The target is an aldolase from Alphaproteobacteria, possibly a single domain of it: MANMQDREKAFESKFALDEELKFKAEVRRNKLVGLWAAGLLGKADADAYAKEVVAADFEEAGHEDVVRKLRADFDAAGISQSDDDIRLKMLELLSEAVTQIQNG

The starting binder is a nanobody of 120 residues: QVQLVESGGGLVQPGGSLRLSCAASGFVSGIFAMSWVRQAPGEGFEWVSSILRSGSVFDGDSAKGRFTTSRDDAKNTLYLQMSNLQPEDTGVYYCATRAPPDGGEEVRSWGQGTQVTVSS

Co-folded model of the target and the binder:
Amino acid sequence: MANMQDREKAFESKFALDEELKFKAEVRRNKLVGLWAAGLLGKADADAYAKEVVAADFEEAGHEDVVRKLRADFDAAGISQSDDDIRLKMLELLSEAVTQIQNG
Amino acid sequence: QVQLVESGGGLVQPGGSLRLSCAASGFVSGIFAMSWVRQAPGEGFEWVSSILRSGSVFDGDSAKGRFTTSRDDAKNTLYLQMSNLQPEDTGVYYCATRAPPDGGEEVRSWGQGTQVTVSS
């Protein structure tokens, strides 16, 4: 399927030789994802929530821990976001994160 | 498999300093990045900093200006030099490792943590 999975693999292939860029982009992406989610959740301290999301990607499971954390928080708040909605947003924000790192 | 052992935590007064260590052993040749992550009592995890295989350091907001991350490649040991510690820095500090994005074997690992307590 030439969609979410194909786009993610294309990103990884494009940056396979620049492991630092990919690492920095994924950390930045998780911050952006956290800020986005904090807005939907109505968090008073969006930066604090974003820090939790960034840290989730360092837990034992891969970046699916971020999806699981957001899904659990959205479900608890009664916010309708599927796992695929979250993954799509993460992919969109990964592109933004790459732009920020390359322009900054 | 990578094993991580943190040490250097303890009780310190506000304004004090600590140096945390994380000794890595096992399949260390696969490590791309080593990171410090902390958890305050009753809160979630917070990423503190990372050092990449190249030596490049990437700091979180809490580390900027107060904490210095370094690595001794000969000893496969990650360090976190913390200064001007405040009560909000209290928590368990963990070391974590990551494989390269295109790497072969997964070397993600997580240590047991070392307690830092900042209290008068």
């Amino acid at each position: 399927m030439a969609n979410m999975q194909d786009r993610e693999k294309a990103f990884e292939s494009k940056f396979a030789l620049d492991e630092e860029l990919k690492f920095k982009a994924e950390v930045r992406r998780n911050k952006l994802v956290g800020l986005w989610a904090a807005g939907l959740l109505g968090k008073a301290d969006a930066d604090a929530y974003a820090k939790e999301v960034v840290a989730a990607d360092f837990e034992e499971a891969g970046h699916e821990d971020v999806v699981r954390k957001l899904r659990a928080d959205f479900d608890a708040a009664g916010i309708s976001q599927s796992d695929d909605d979250i993954r799509l947003k993460m992919l969109e924000l990964l592109s933004e994160a790459v732009t920020q790192i390359q322009n900054g | 498999q990578v094993q991580l052992v943190e040490s250097g935590g303890g009780l310190v007064q506000p304004g004090g300093s600590l140096r945390l260590s994380c000794a890595a052993s096992g399949f260390v040749s696969g490590i791309f990045a080593m990171s410090w992550v902390r958890q305050a009592p009753g809160e979630g995890f917070e990423w503190v900093s990372s050092i990449l295989r190249s030596g490049s350091v990437f700091d979180g907001d809490s580390a900027k200006g107060r904490f210095t991350t370094s690595r001794d490649d000969a000893k496969n040991t990650l360090y976190l030099q913390m200064s001007n510690l405040q009560p909000e820095d209290t928590g368990v500090y963990y070391c974590a490792t990551r494989a390269p994005p295109d790497g072969g074997e997964e070397v993600r690992s997580w240590g047991q943590g070392t307690q830092v307590t900042v209290s008068s």

The site runs over the target's helical residues E19, E20, K22, F23, K24, E26, V27, K51, E52, V54, A55, D57, F58 and E59, and its loop residues E60, A61 and G62. Numbering is sequential along each chain, with no antibody scheme, and all mutations are in the binder. Every structure and binding effect here is a prediction and may be mistaken.

The starting design, which the calculation cannot place reliably on the target, is our first running best. What happens if it takes S54T, adding a methyl group in CDR2? Predicted binding stays about the same. Neither serine nor threonine gives a dependable pose, so the mutation is dropped.

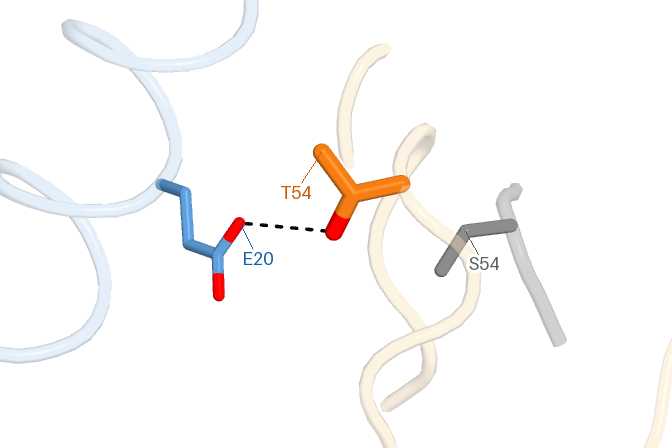
S54T near target E20, with the old side chain gray, the new one orange and target residues blue. The close-ups each come from a single predicted structure, whose polar contacts are dashed; the description keeps to bonds found in a majority of the models.

Does L52I, which moves a side-chain branch closer to the CDR2 backbone, make a difference? The calculation has no real preference. Both residues are nonpolar and equal in size, and the binder's position remains uncertain.

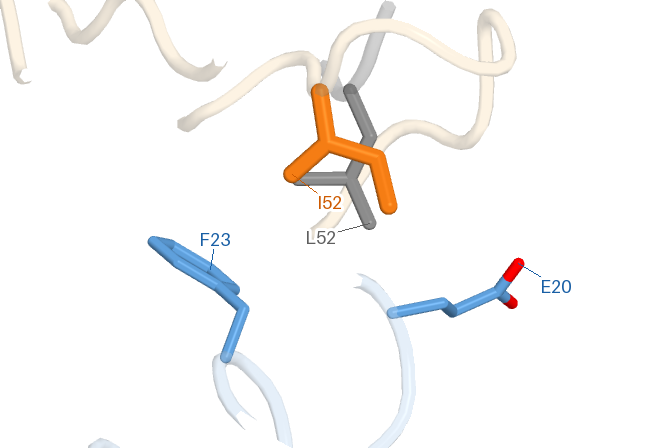
L52I with target E20 and F23.

What about a flexible methionine there, L52M, together with R98Y in CDR3? This candidate is also about level with the running best. It gives up a positive charge for an aromatic ring, but no trustworthy interface emerges.

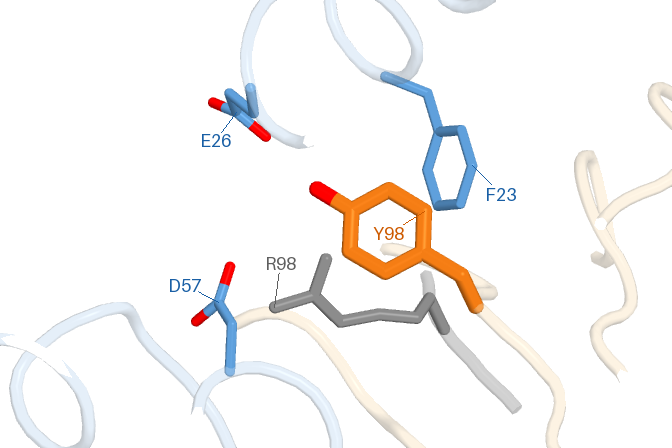
R98Y with target F23, E26 and D57.

How does S56Y, a large ring in place of a small CDR2 side chain, fare? It is predicted to impair binding. With both versions poorly placed, contacts cannot tell us why.

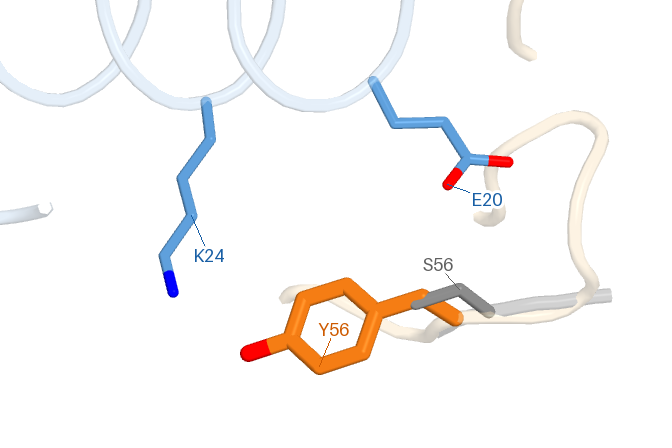
S56Y with target E20 and K24.

Suppose S50K adds a charge to CDR2 while P101I replaces a rigid proline in CDR3: what follows? The pair is disfavored by the calculation. The pose is still unresolved, and either mutation could be responsible.

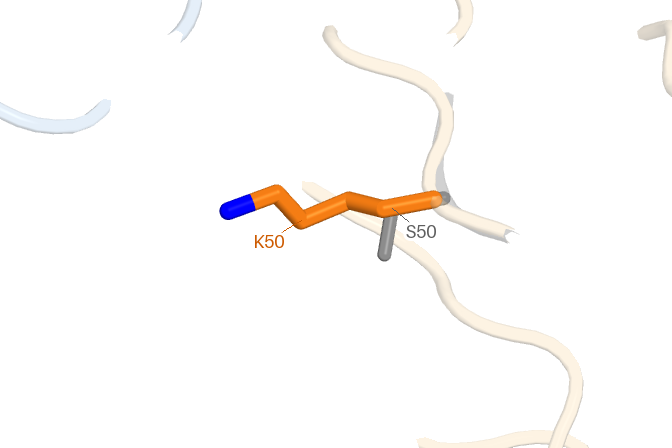
S50K, with the old binder overlaid on the new pose and no target residue near enough to draw.

The site has many acidic residues, so what does a positive charge in CDR1, S35R, do? Predicted binding gets worse. No reliable contacts explain this, though opposite charge alone is evidently not enough.

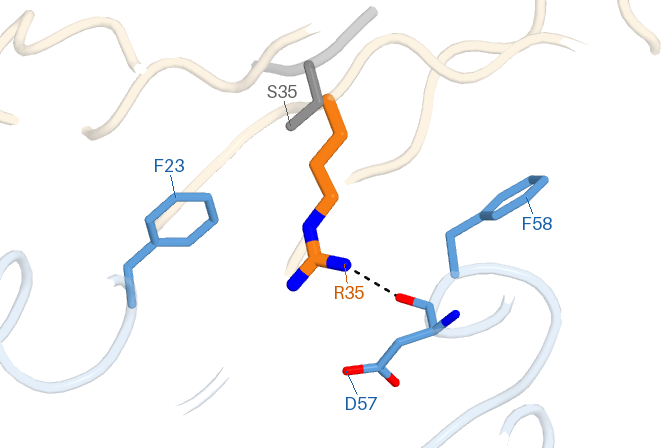
S35R with target F23, D57 and F58.

And a positive charge in CDR2, through L52K? The calculation disfavors it. Losing a nonpolar side chain may be the cost, but there is no settled interface in which to check.

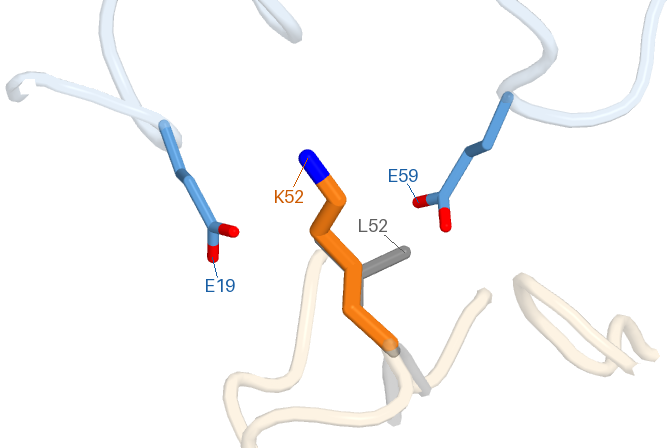
L52K with target E19 and E59, the old binder overlaid on the new pose.

What comes of two phenylalanines, R53F in CDR2 and P100F in CDR3? The prediction hardly moves. The added rings leave the binder without a definite position.

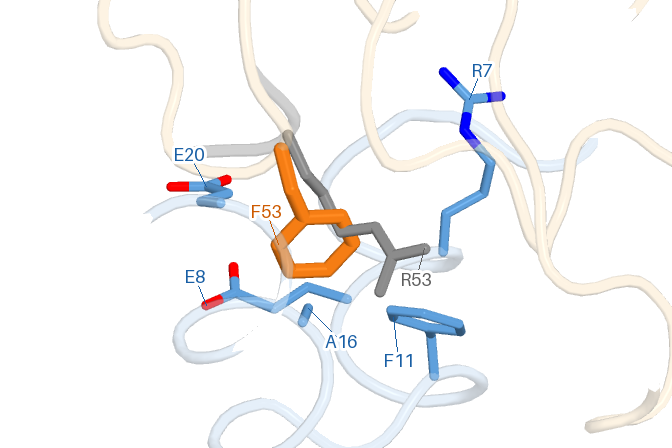
R53F with target R7, E8, F11, A16 and E20, the old binder overlaid on the new pose.

What if S50R and R108Q shift an arginine from CDR3 to CDR2? Together they are predicted to impair binding. The pose stays doubtful, and the two effects cannot be separated.

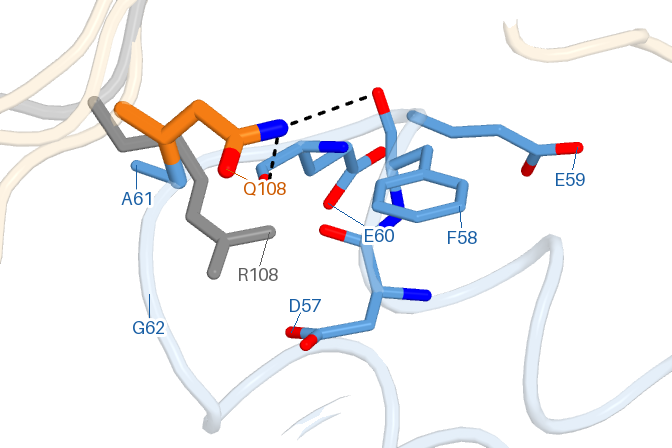
R108Q with target residues D57 through G62, the old binder overlaid on the new pose.

How does the calculation treat S54I, which trades a hydroxyl for a branched hydrocarbon? It is essentially indifferent, as it was to threonine. No firm pose appears, and the starting design remains the running best.

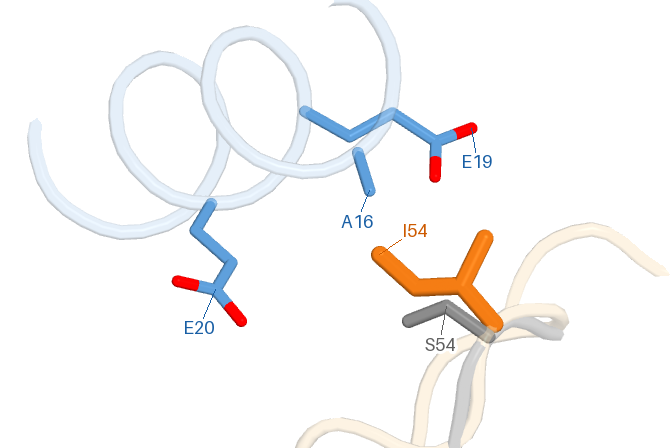
S54I with target A16, E19 and E20, the old binder overlaid on the new pose.

What does an aromatic ring at position 52, L52F, do? It is predicted to improve binding greatly. Where leucine gave no dependable pose, the binder now settles with F52 against the target's E20, F23 and K24. A flat nonpolar ring can meet both another ring and the hydrocarbon stems of glutamate and lysine, which may be why it achieves what leucine, isoleucine, methionine and lysine do not. This candidate becomes the running best.

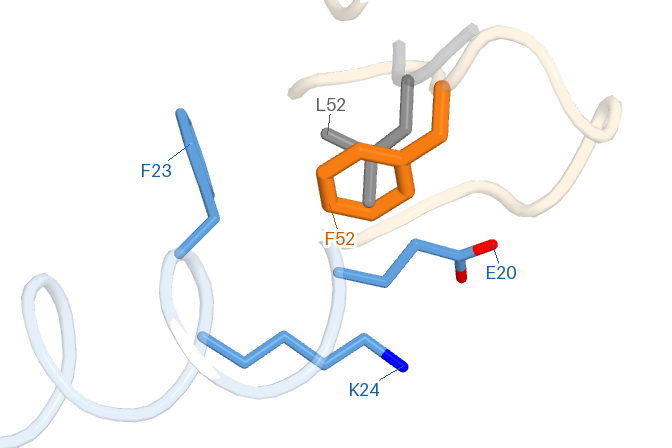
L52F with target E20, F23 and K24.

With F52 in place, what is the effect of S56I? It is strongly disfavored by the calculation. S56 makes a hydrogen bond to the target's E20, which isoleucine cannot supply, and the pose becomes unreliable. The missing hydroxyl, the extra bulk or both may be at fault.

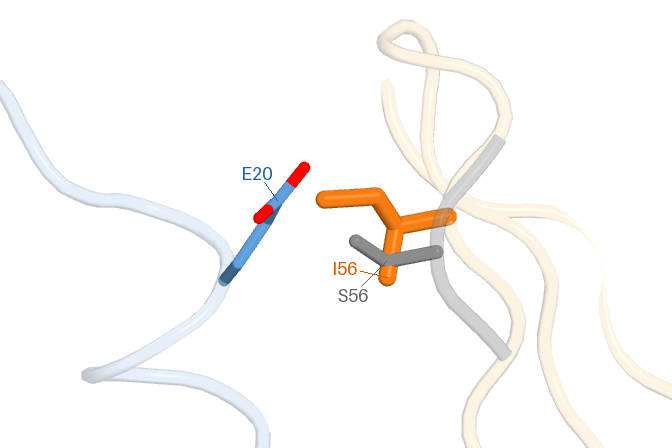
S56I with target E20.

How much does one added hydroxyl, F52Y, matter? Predicted binding falls sharply. The fit against the target's E20, F23 and K24 gives way to an uncertain pose. Perhaps the ring's tip has no room for a hydroxyl, or no partner to repay it for leaving water.

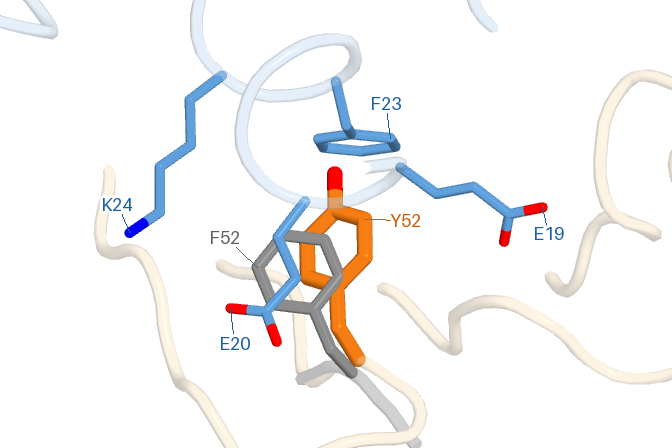
F52Y with target E19, E20, F23 and K24, the variant overlaid on the earlier design's pose.

What happens when S56Y is paired with R98H? The calculation heavily disfavors the combination, although a pose survives. Y56 lies against the target's E20 and K24 but loses serine's hydrogen bond, while H98 keeps arginine's contact with target F23 and also reaches target F58. Touching more residues need not help. S56Y was disfavored earlier on its own, but its share here is unknown.

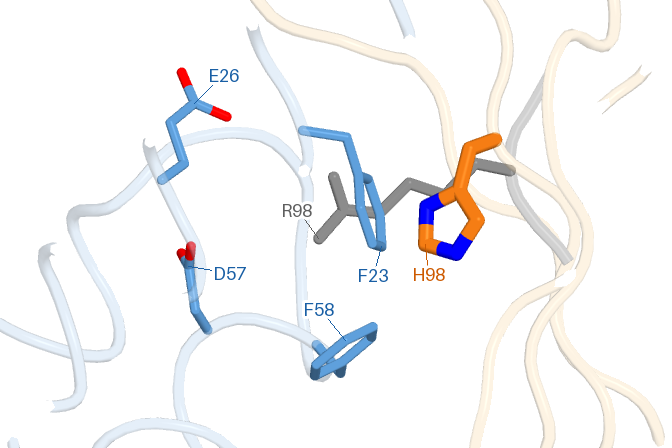
R98H with target F23, E26, D57 and F58.

The binder's S50 touches the target's F23, so how does a more hydrophobic neighbor, S50I, fare? It is predicted to impair binding severely, and the binder can no longer be placed with confidence. Space may be tight here, which would also fit the earlier candidates carrying lysine or arginine, though each had a second mutation.

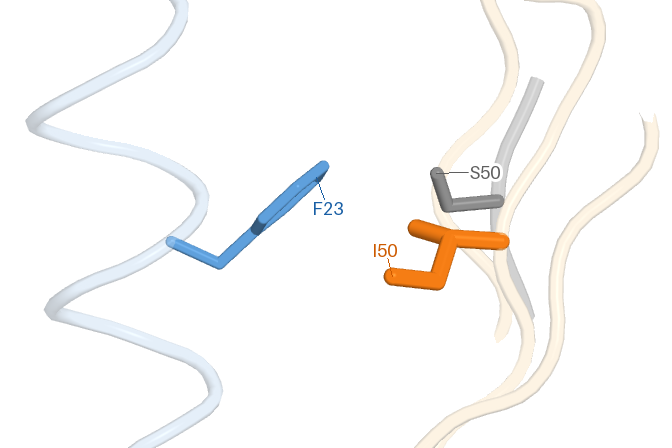
S50I with target F23.

What of S56D with F58S, both in CDR2? The result is far worse in the calculation, and the pose dissolves. Aspartate puts a negative charge where serine bonded to the target's E20, while the binder's F58 gives up a ring that covered target F23, K24 and V27. Either could plausibly account for the loss.

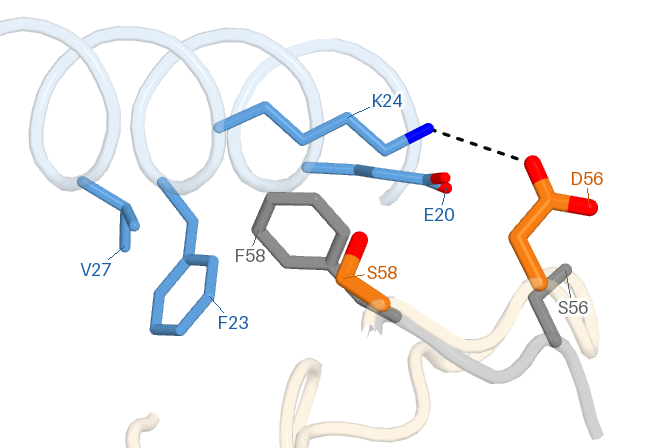
F58S and S56D with target E20, F23, K24 and V27.

Alanine 33 in CDR1 also touches the target's F23, so what does enlarging it with A33L do? This mutation is favored by the calculation. Leucine keeps the contact and probably fills the space beside the ring more fully, even though the binder's F32 stops touching F23. The candidate is the new running best, carrying L52F and A33L.

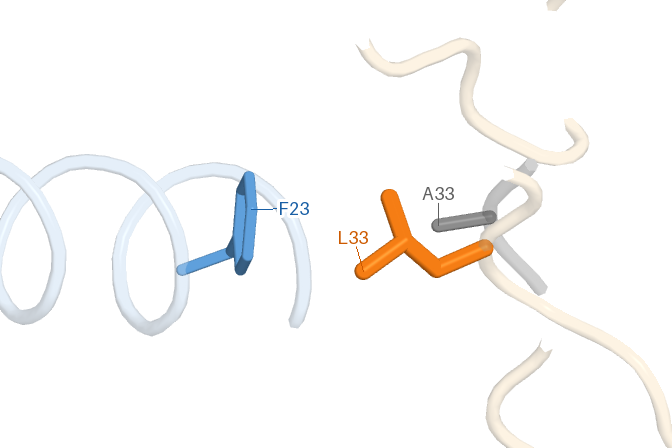
A33L with target F23.

What if arginine and an aromatic residue trade places, through F52R and R98W? Predicted binding drops steeply, with no credible pose. The candidate loses F52's fit against the target's E20, F23 and K24. It also replaces R98, which in the running best rests on target F23 and forms a salt bridge with E26, something tryptophan cannot do. The blame cannot be divided.

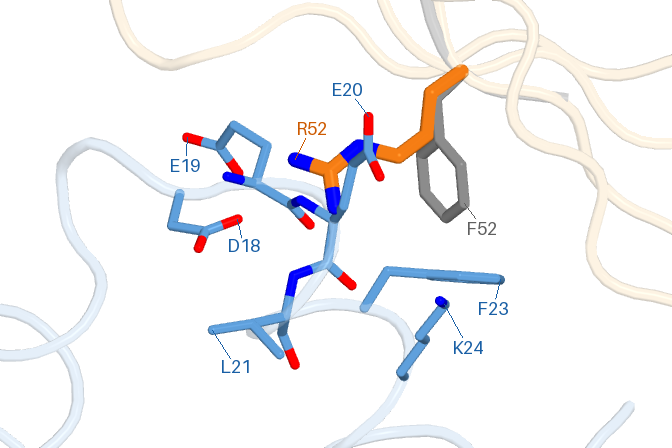
F52R with target D18, E19, E20, L21, F23 and K24, the variant overlaid on the earlier design's pose.

How do F32Y in CDR1 and P100R in CDR3 fare together? They are predicted to improve binding. Y32 sits against the target's E19, as phenylalanine did. Proline had no lasting target contact, whereas R100 forms a salt bridge with E19, although it also comes near the like charge of target K22. The salt bridge is a plausible source of the gain, but neither mutation is tested alone. Both are kept.

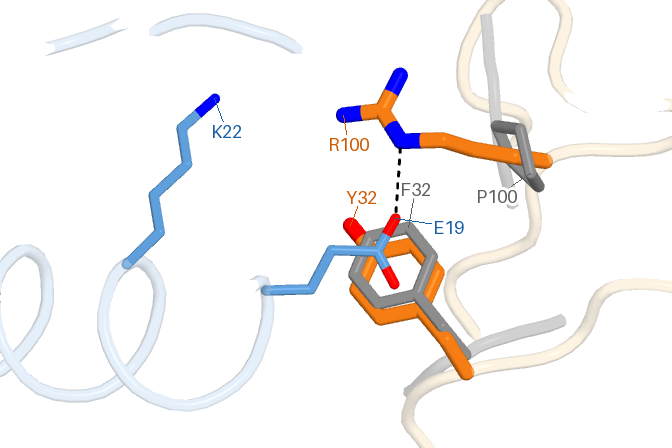
P100R and F32Y with target E19 and K22.

That candidate is the overall best, combining F32Y, A33L, L52F and P100R. Its predicted binding is far better than the starting design's, and its modelled interface is moderately confident.

Its sequence is: QVQLVESGGGLVQPGGSLRLSCAASGFVSGIYLMSWVRQAPGEGFEWVSSIFRSGSVFDGDSAKGRFTTSRDDAKNTLYLQMSNLQPEDTGVYYCATRARPDGGEEVRSWGQGTQVTVSS

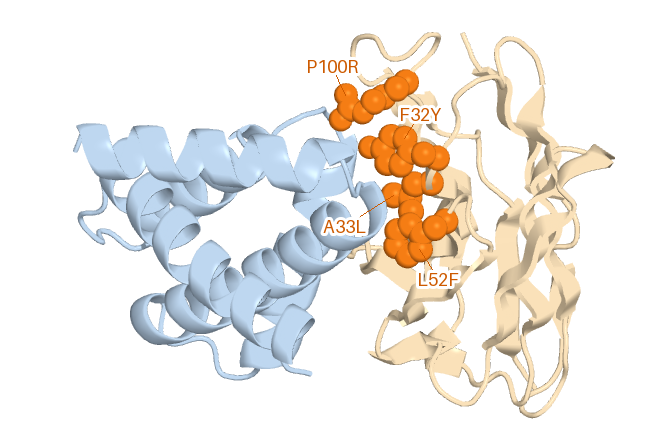
The whole final complex, with the target pale blue, the binder pale orange and side chains that differ from the start as orange spheres.

So what does this target want? The predictions favor a close, largely nonpolar fit around its F23, which meets the binder's L33, W47, S50, F52, F58 and R98. Phenylalanine at binder position 52 is the clearest preference, and leucine is favored over alanine at 33. The framework extends this surface: W47 also reaches target V27, V54 and F58, and V37 and W110 touch target F58 too, though these framework positions are never varied.

Around that core, the modelled interface pairs polar side chains with specific partners. Binder R98 meets target E26, R100 meets E19 with Y32 alongside, and E46 meets K51. Binder R108 hydrogen bonds to the backbone of target D57 and E60 and lies against E60 and A61. In the final model, the hydrogen bond to target E20 comes from S54 rather than S56.

The predictions favor keeping small serines at binder positions 50 and 56, and argue against tyrosine or a positive charge at 52 and arginine at 35. Keeping the binder's F58 and R98 also looks prudent, although both are only ever changed alongside another mutation.